# Side-chain swaps in an antibody against a bacterial monooxygenase

A phenylalanine on one of the target's helices sat in the middle of this binding site, where all three heavy-chain CDR loops of an antibody Fv met it. The target was an antibiotic biosynthesis monooxygenase from Desulfovibrionaceae. All structures and binding effects here were predictions, so experiments might show something different.

Target sequence: MIIVNATMQAATGKEKELEEILLELVKGTATEEGAVEYRLHKFADATGKYRFYEKFKDQKAFDFHCETDHFKTLFSKLGPLLAEEAVLDKLELIDSIPESK

Starting antibody: VH: QVQLVQSGAEVKKPGASVKVSCKGSGYRSNIYFMHWVRQAPGQRLEWIGEIFLLIDRQKYNQKFKGRVTLTVDISASTAYMELSSLRSEDTAVYYCARVTLGPQDENPGIWGQGTLVTVSS VL: DVVMTQSPLSLPVTPGEPASISCRSSQSLVDSDGDTYLNWYLQKPGQSPQLLIYGASNRASGVPDRFSGSGSGTDFTLKISRVEAEDVGVYYCMQSLELPHTFGQGTKVEIK

Computed backbone of the complex, before any changes:
Amino acid sequence: MIIVNATMQAATGKEKELEEILLELVKGTATEEGAVEYRLHKFADATGKYRFYEKFKDQKAFDFHCETDHFKTLFSKLGPLLAEEAVLDKLELIDSIPESK
Amino acid sequence: QVQLVQSGAEVKKPGASVKVSCKGSGYRSNIYFMHWVRQAPGQRLEWIGEIFLLIDRQKYNQKFKGRVTLTVDISASTAYMELSSLRSEDTAVYYCARVTLGPQDENPGIWGQGTLVTVSS
Amino acid sequence: DVVMTQSPLSLPVTPGEPASISCRSSQSLVDSDGDTYLNWYLQKPGQSPQLLIYGASNRASGVPDRFSGSGSGTDFTLKISRVEAEDVGVYYCMQSLELPHTFGQGTKVEIK
Repeated sequence: MIIVNATMQAATGKEKELEEILLELVKGTATEEGAVEYRLHKFADATGKYRFYEKFKDQKAFDFHCETDHFKTLFSKLGPLLAEEAVLDKLELIDSIPESK
Repeated sequence: QVQLVQSGAEVKKPGASVKVSCKGSGYRSNIYFMHWVRQAPGQRLEWIGEIFLLIDRQKYNQKFKGRVTLTVDISASTAYMELSSLRSEDTAVYYCARVTLGPQDENPGIWGQGTLVTVSS
Repeated sequence: DVVMTQSPLSLPVTPGEPASISCRSSQSLVDSDGDTYLNWYLQKPGQSPQLLIYGASNRASGVPDRFSGSGSGTDFTLKISRVEAEDVGVYYCMQSLELPHTFGQGTKVEIK
């Protein structure tokens, strides 16, 4: 299981355009068999700040995700929309509550 | 500020190997490609290959048929290109270039200064 | 390999006048999602190449608005609306749709 947070901050005035592209990335990632979770969040307390919470079955699935056309087009489209470099944090699950109540 | 500083010029004999380094500063993440490109005297630019640091994935121009190896030492912020079985045709200026997921004014198309490799007997 | 062909290969210009450089690819540079994989670079004398235009028409950050790119499919154009002395150098188009990535021959722009 590969678990990753990816964080992006839109440049001033580019928030809507960034969000639209990130939503397309969600659609593309939904087609990947190895994608377990891919949740796009907007920060409640920051304008234009977004975070993906991502889970992939294994390293092969993550490598595949990074080689897709929908991922590769990010490098040509997102630079002008970002205020700073995107940040990626690799995570390890320590514990969680059950998913159902 | 992102900068790429390459190792100095090298003179090699045919059949030898060369390892060119490309040291970066100002890096914040491993979400980037390091490309390698060369330019022989009076010739067009030629793409050698790329390494995507996030997944340690290399792709190479097949012209080099396994003579090239791209690596990165993340702790030293340094990328390497090693070219083996050198020929006189490999005489060129070798460039590294970093492509990241970030603002265009910080690092898109940021290139090293180039490294002249001369192959002569 | 995708062949990239530039025209002209040498372009003497007078400062203040427009300039236009053509680039043609041996196959379409548009992928299945409709994105175009054509970049323009400038290599000034004694310097490394620098990105001017990506995706056929998008200016890289810090590139003056006198530079513009256009075209689709296999035919592309870089325009400089008013050439300045600092614009001299060799201009390259490059495709990144197919491996290996390939460059045009270059167009040398110089002040006459």

Numbering runs sequentially along each chain, with no antibody scheme applied. Antibody residues are labelled heavy or light, and all others belong to the target.

That central residue was Phe75. With Phe62, Cys66, Phe71 and Leu88 it formed a hydrophobic patch, bordered by acidic residues including Glu67 and Glu85. Each variant was compared with the baseline, the best design up to that point.

## Heavy F33A

Heavy Phe33, in CDR-H1, rested against Phe75. With alanine in its place, predicted affinity fell. The variant had no reliable pose, but a methyl group probably could not replace the contact between two aromatic rings.

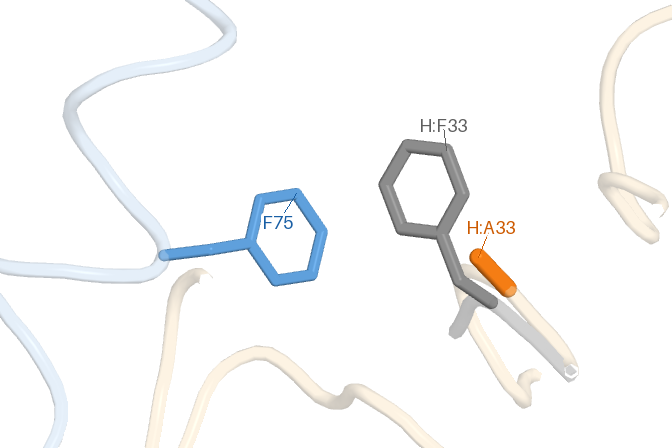
Heavy F33A overlaid on the earlier pose near Phe75, with the old side chain gray, the new one orange and the target blue. These views use one predicted model apiece and draw its polar contacts as dashes; some don't hold up in repeat predictions, and the text doesn't count them.

## Heavy G102P

Heavy Gly102, in CDR-H3, grazed Gly79, Leu82, Glu84 and Glu85. Proline was predicted to be detrimental to binding. Its placement was uncertain, and the loop may have needed glycine's small size or backbone freedom.

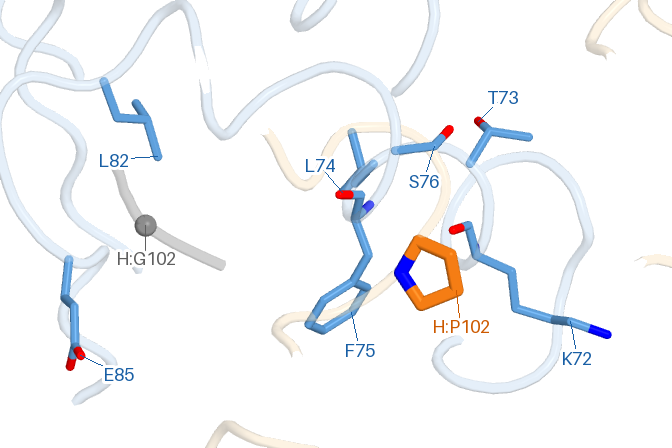
Heavy G102P overlaid on the earlier pose, with Lys72 through Ser76, Leu82 and Glu85.

## Heavy V99L

Heavy Val99, in CDR-H3, only brushed Phe75. According to the prediction, the leucine variant bound worse than the baseline. No dependable pose emerged, though the longer side chain may have fitted the base of the loop poorly.

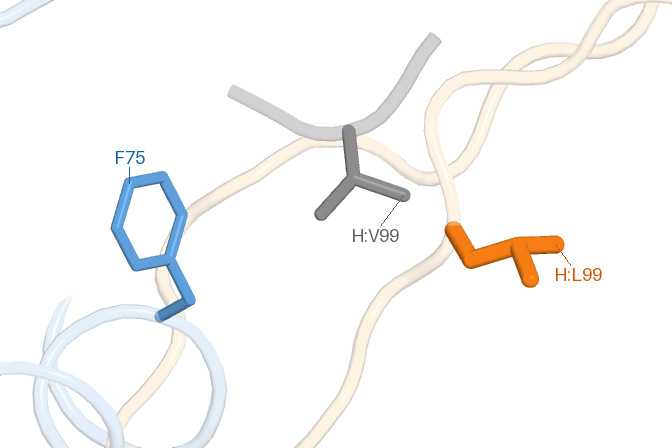
Heavy V99L overlaid on the earlier pose beside Phe75.

## Light L99Y

Light Leu99, in CDR-L3, had no consistent contact with the target. Swapping in tyrosine was predicted to benefit binding, and this variant became the baseline.

Tyrosine made no steady contact either. Elsewhere, heavy Lys59 lost both its salt bridge to Glu67 and its unfavorable proximity to Lys72, while light Asp35 lost its salt bridge to Lys77. These changes did not clearly explain the gain.

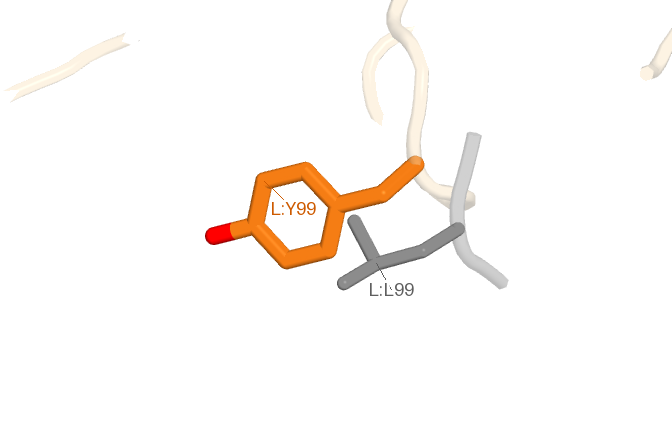
Light L99Y, with no target residue close enough to draw.

## Heavy L54F

Heavy Leu54, in CDR-H2, nestled against Phe62 and Leu88. With phenylalanine there, the modelled interface was worse than the baseline's. The pose was unresolved, but since both residues are hydrophobic, size or shape was the likelier problem.

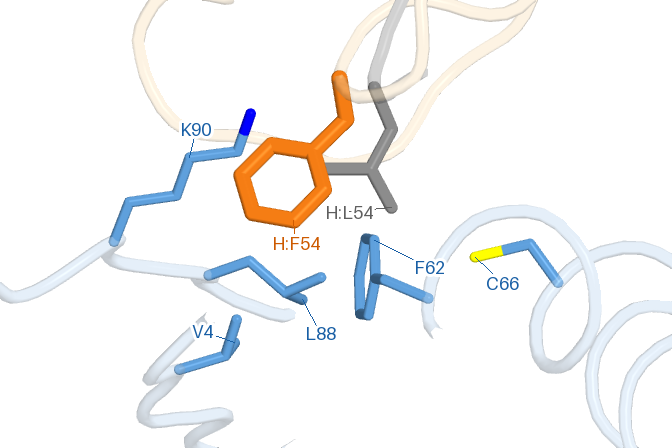
Heavy L54F among Val4, Phe62, Cys66, Leu88 and Lys90.

## Heavy V99P

In this baseline, heavy Val99 made no lasting target contact. With proline, predicted affinity fell sharply. The complex could not be modelled with confidence. Proline restricts the backbone and removes an amide hydrogen, which may have distorted CDR-H3.

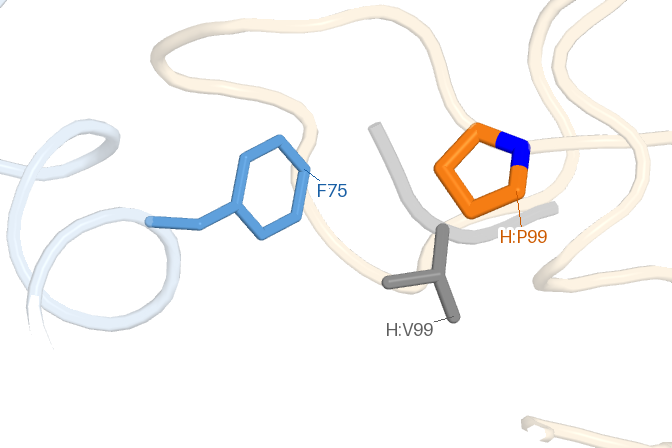
Heavy V99P near Phe75.

## Heavy F33Y

This swap added a hydroxyl to heavy Phe33, the ring lying against Phe75. It was predicted to help binding and was carried forward alongside light L99Y.

Tyrosine kept the Phe75 contact, while heavy Leu54 gained packing against Cys66 and light Asp35 gained a hydrogen bond to Thr73. Together with the alanine result, this suggested that the ring mattered. The hydroxyl had no evident target partner and may have acted by adjusting the fit.

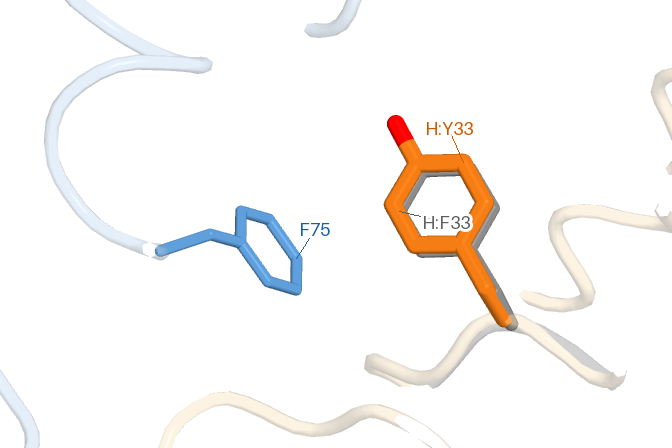
Heavy F33Y beside Phe75.

## Heavy V99H

Heavy Val99 now touched Phe75 lightly again. According to the prediction, the histidine variant bound worse than the baseline. Histidine did pack against Phe75, so added contact was not enough. Leucine, proline and histidine all trailed valine, which perhaps supported the loop's shape best.

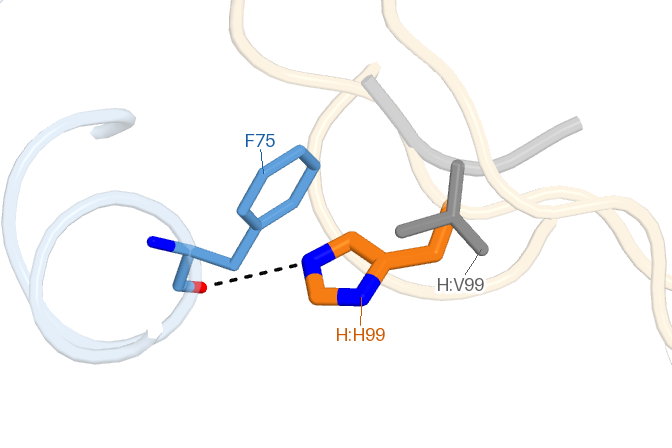
Heavy V99H beside Phe75.

## Light S32D

Light Ser32, in CDR-L1, made glancing contact with Asp69. Aspartate here was predicted to harm binding. It found no steady partner, and light Asp35 lost a hydrogen bond to Ser76. Repulsion between Asp69 and an already acidic loop was a plausible cause.

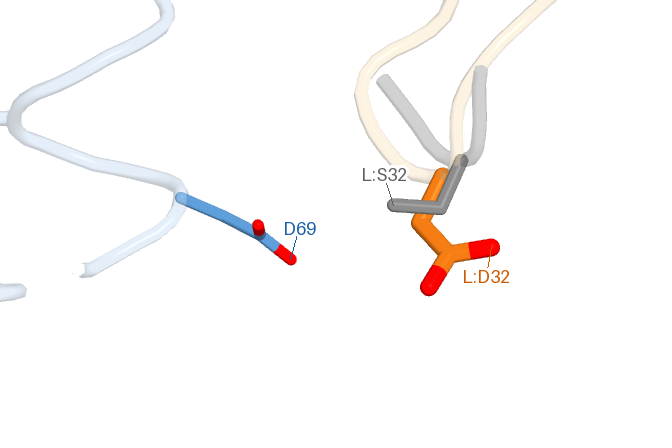
Light S32D near Asp69.

## Heavy I31W

Heavy Ile31, in CDR-H1, lay against Ala86 and Leu88. With tryptophan, the computed interface was far worse than the baseline's. No trustworthy pose remained, and the bulky indole probably exceeded the space available.

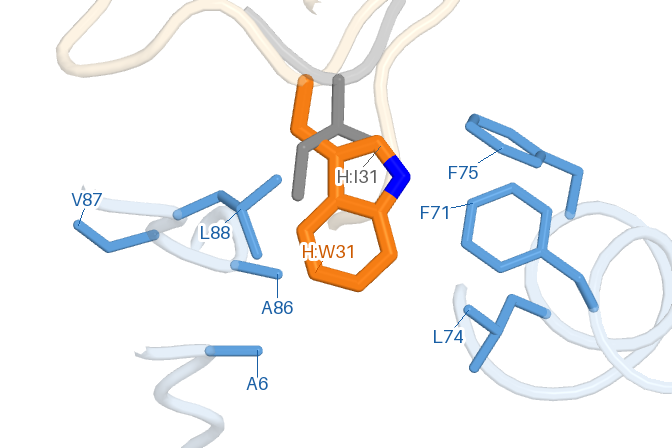
Heavy I31W with Ala6, Phe71, Leu74, Phe75 and Ala86 through Leu88.

## Heavy E106K

Heavy Glu106, in CDR-H3, sat near the similarly charged Glu85. When the antibody carried lysine instead, predicted affinity dropped. The like-charge pairing disappeared, but lysine gained no stable contact and light Asp35 lost its hydrogen bond to Thr73. The glutamate may have had a structural role within the antibody.

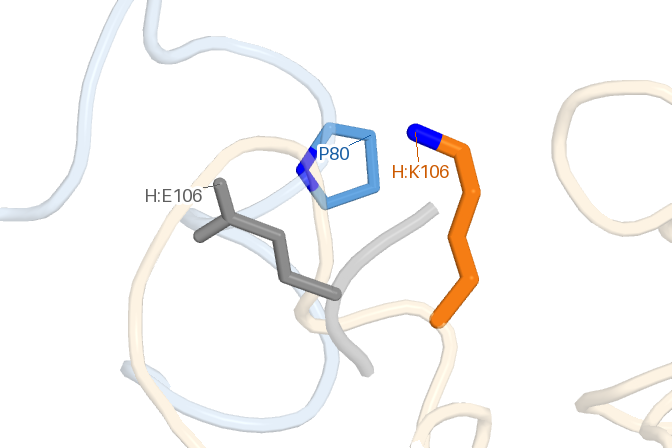
Heavy E106K near Pro80, with the old binder overlaid on the new pose.

## Heavy P103L

Heavy Pro103, in CDR-H3, leaned on the target loop at Ala83 and Glu84. Leucine was predicted to be highly detrimental. The binding mode became uncertain, possibly because proline's compact, rigid ring had held the two loops together.

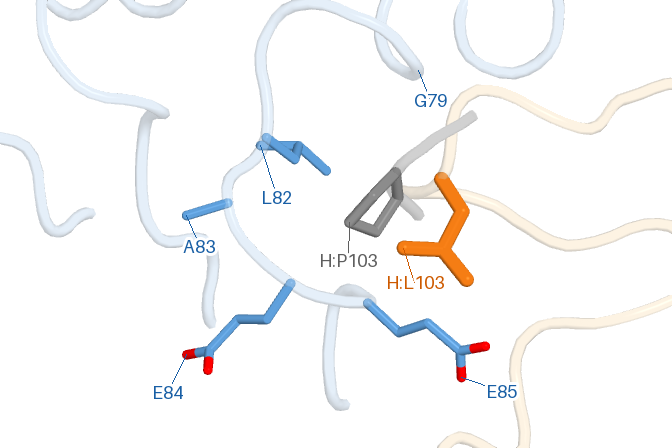
Heavy P103L with Gly79 and Leu82 through Glu85.

## Heavy S29E

Heavy Ser29, in CDR-H1, touched Glu85 and hydrogen-bonded to the backbone of Ala86. In the prediction, the glutamate variant bound far worse. It gave no convincing pose, but the swap probably sacrificed that bond while bringing a negative charge next to Glu85.

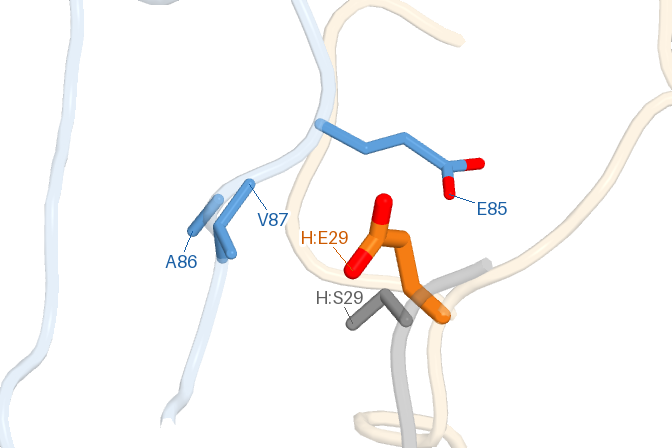
Heavy S29E with Glu85, Ala86 and Val87.

## Heavy F52I

Heavy Phe52, in CDR-H2, clustered with Phe71 and Phe75. Isoleucine was predicted to weaken binding greatly. Its contacts could not be assigned, but a branched aliphatic group was likely a poor substitute for a flat ring among aromatics.

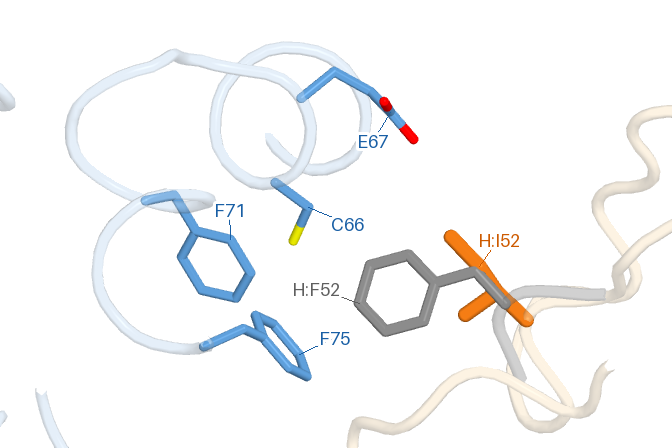
Heavy F52I overlaid on the earlier pose, with Cys66, Glu67, Phe71 and Phe75.

## Heavy L54N

Heavy Leu54 by now contacted Phe62, Cys66 and Leu88. With asparagine, the modelled interface was much poorer, and the pose was unreliable. Asparagine is close to leucine in size, which pointed to the cost of burying a polar amide. Given the phenylalanine result, both shape and hydrophobicity seemed to count.

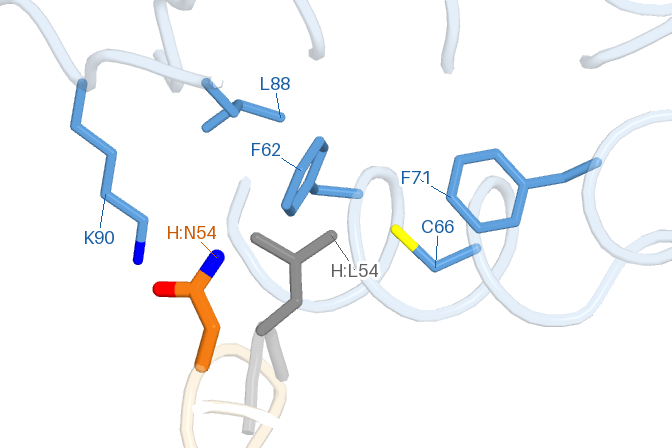
Heavy L54N overlaid on the earlier pose, with Phe62, Cys66, Phe71, Leu88 and Lys90.

## Heavy I55N

Heavy Ile55, in CDR-H2, covered Phe62, Asp63, Cys66 and Glu67 along a helix. With asparagine, expected affinity declined. Only the Asp63 contact survived, suggesting that isoleucine's nonpolar bulk suited this surface despite the nearby acids.

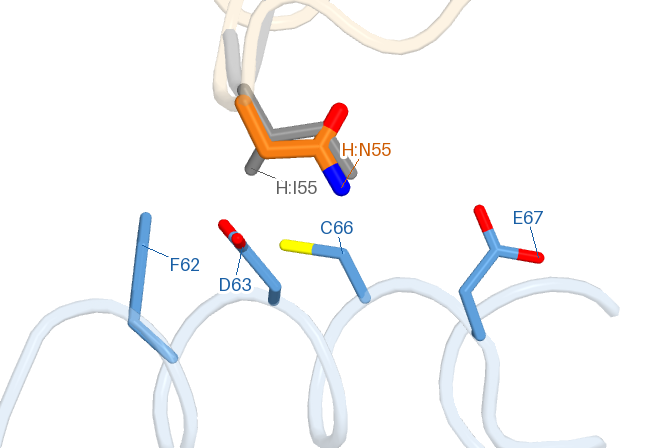
Heavy I55N with Phe62, Asp63, Cys66 and Glu67.

## Heavy R98E

Heavy Arg98, at the start of CDR-H3, formed a salt bridge with Glu85. Glutamate was predicted to be very damaging to binding. No clear pose emerged, and the charge reversal presumably turned attraction into repulsion.

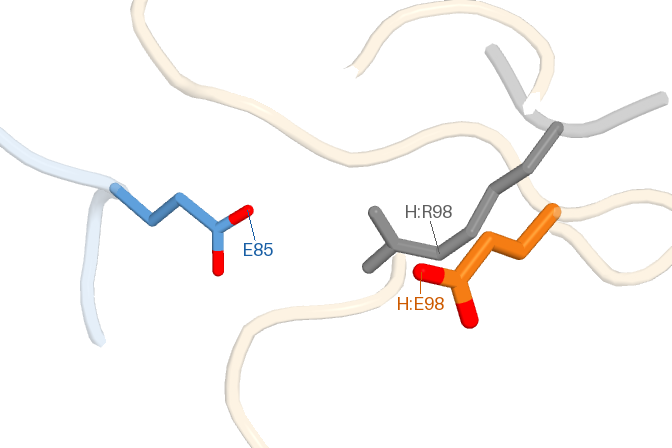
Heavy R98E near Glu85.

## Heavy T100G

Heavy Thr100, in CDR-H3, pressed against Glu85. According to the prediction, the glycine variant bound far better, and it became the baseline.

Glycine itself just skimmed Phe75, but the backbones of heavy Arg28 and heavy Ser29 gained hydrogen bonds to Glu85, and light Asp31 met Asp69. Glu85 lost its salt bridge with heavy Arg98 and its proximity to heavy Glu106, while light Asp35 lost a hydrogen bond to Ser76. Removing the threonine side chain may have let Glu85 settle against CDR-H1.

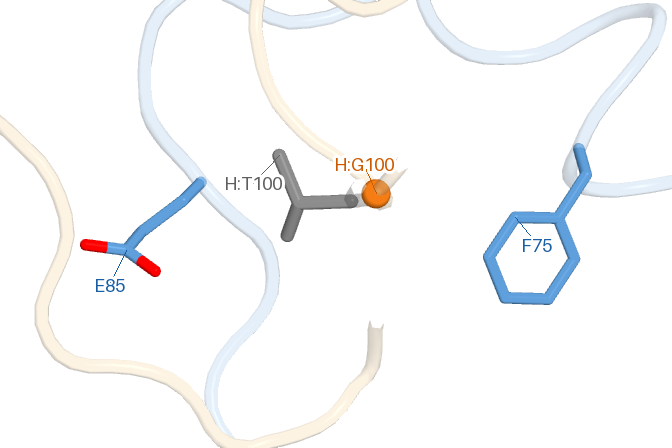
Heavy T100G with Phe75 and Glu85.

## Light L99Y, heavy F33Y and heavy T100G together

The best design carried these three swaps. Its modelled interface was confident, and it was predicted to bind far better than the starting antibody.

Final antibody: VH: QVQLVQSGAEVKKPGASVKVSCKGSGYRSNIYYMHWVRQAPGQRLEWIGEIFLLIDRQKYNQKFKGRVTLTVDISASTAYMELSSLRSEDTAVYYCARVGLGPQDENPGIWGQGTLVTVSS VL: DVVMTQSPLSLPVTPGEPASISCRSSQSLVDSDGDTYLNWYLQKPGQSPQLLIYGASNRASGVPDRFSGSGSGTDFTLKISRVEAEDVGVYYCMQSLEYPHTFGQGTKVEIK

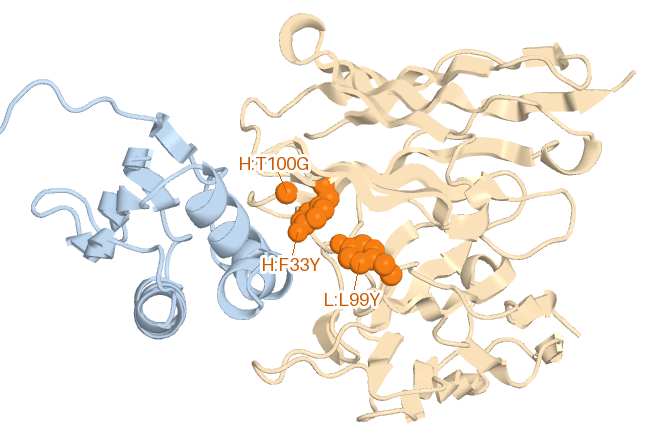
The final complex, with the target pale blue, the antibody pale orange and the changed side chains as orange spheres.

## What this target wanted

The predictions favored a closely fitted hydrophobic surface over Phe75 and its neighbors. That meant aromatic rings at heavy 33 and 52, with tyrosine the best tried at heavy 33, and medium aliphatic side chains at heavy 31, 54 and 55. Heavy Leu101, never swapped, also covered Leu74, Phe75 and Leu78 and made a backbone hydrogen bond with Ala86.

Around Glu85, they favored a small polar serine at heavy 29, access to the CDR-H1 backbone and glycine at heavy 100. Arginine beat glutamate at heavy 98, although its salt bridge was absent from the best design. CDR-H3 also did best keeping heavy Val99, Gly102, Pro103 and Glu106. On the light chain, CDR-L1 supplied polar contacts to Asp69, His70, Thr73 and Lys77, and light Tyr99 was preferred for unclear reasons.

The changes to avoid, by these predictions, were bulkier or polar replacements for the aliphatic contacts, loss of either aromatic ring, adding or removing prolines in CDR-H3, and new negative charges beside Glu85 or Asp69.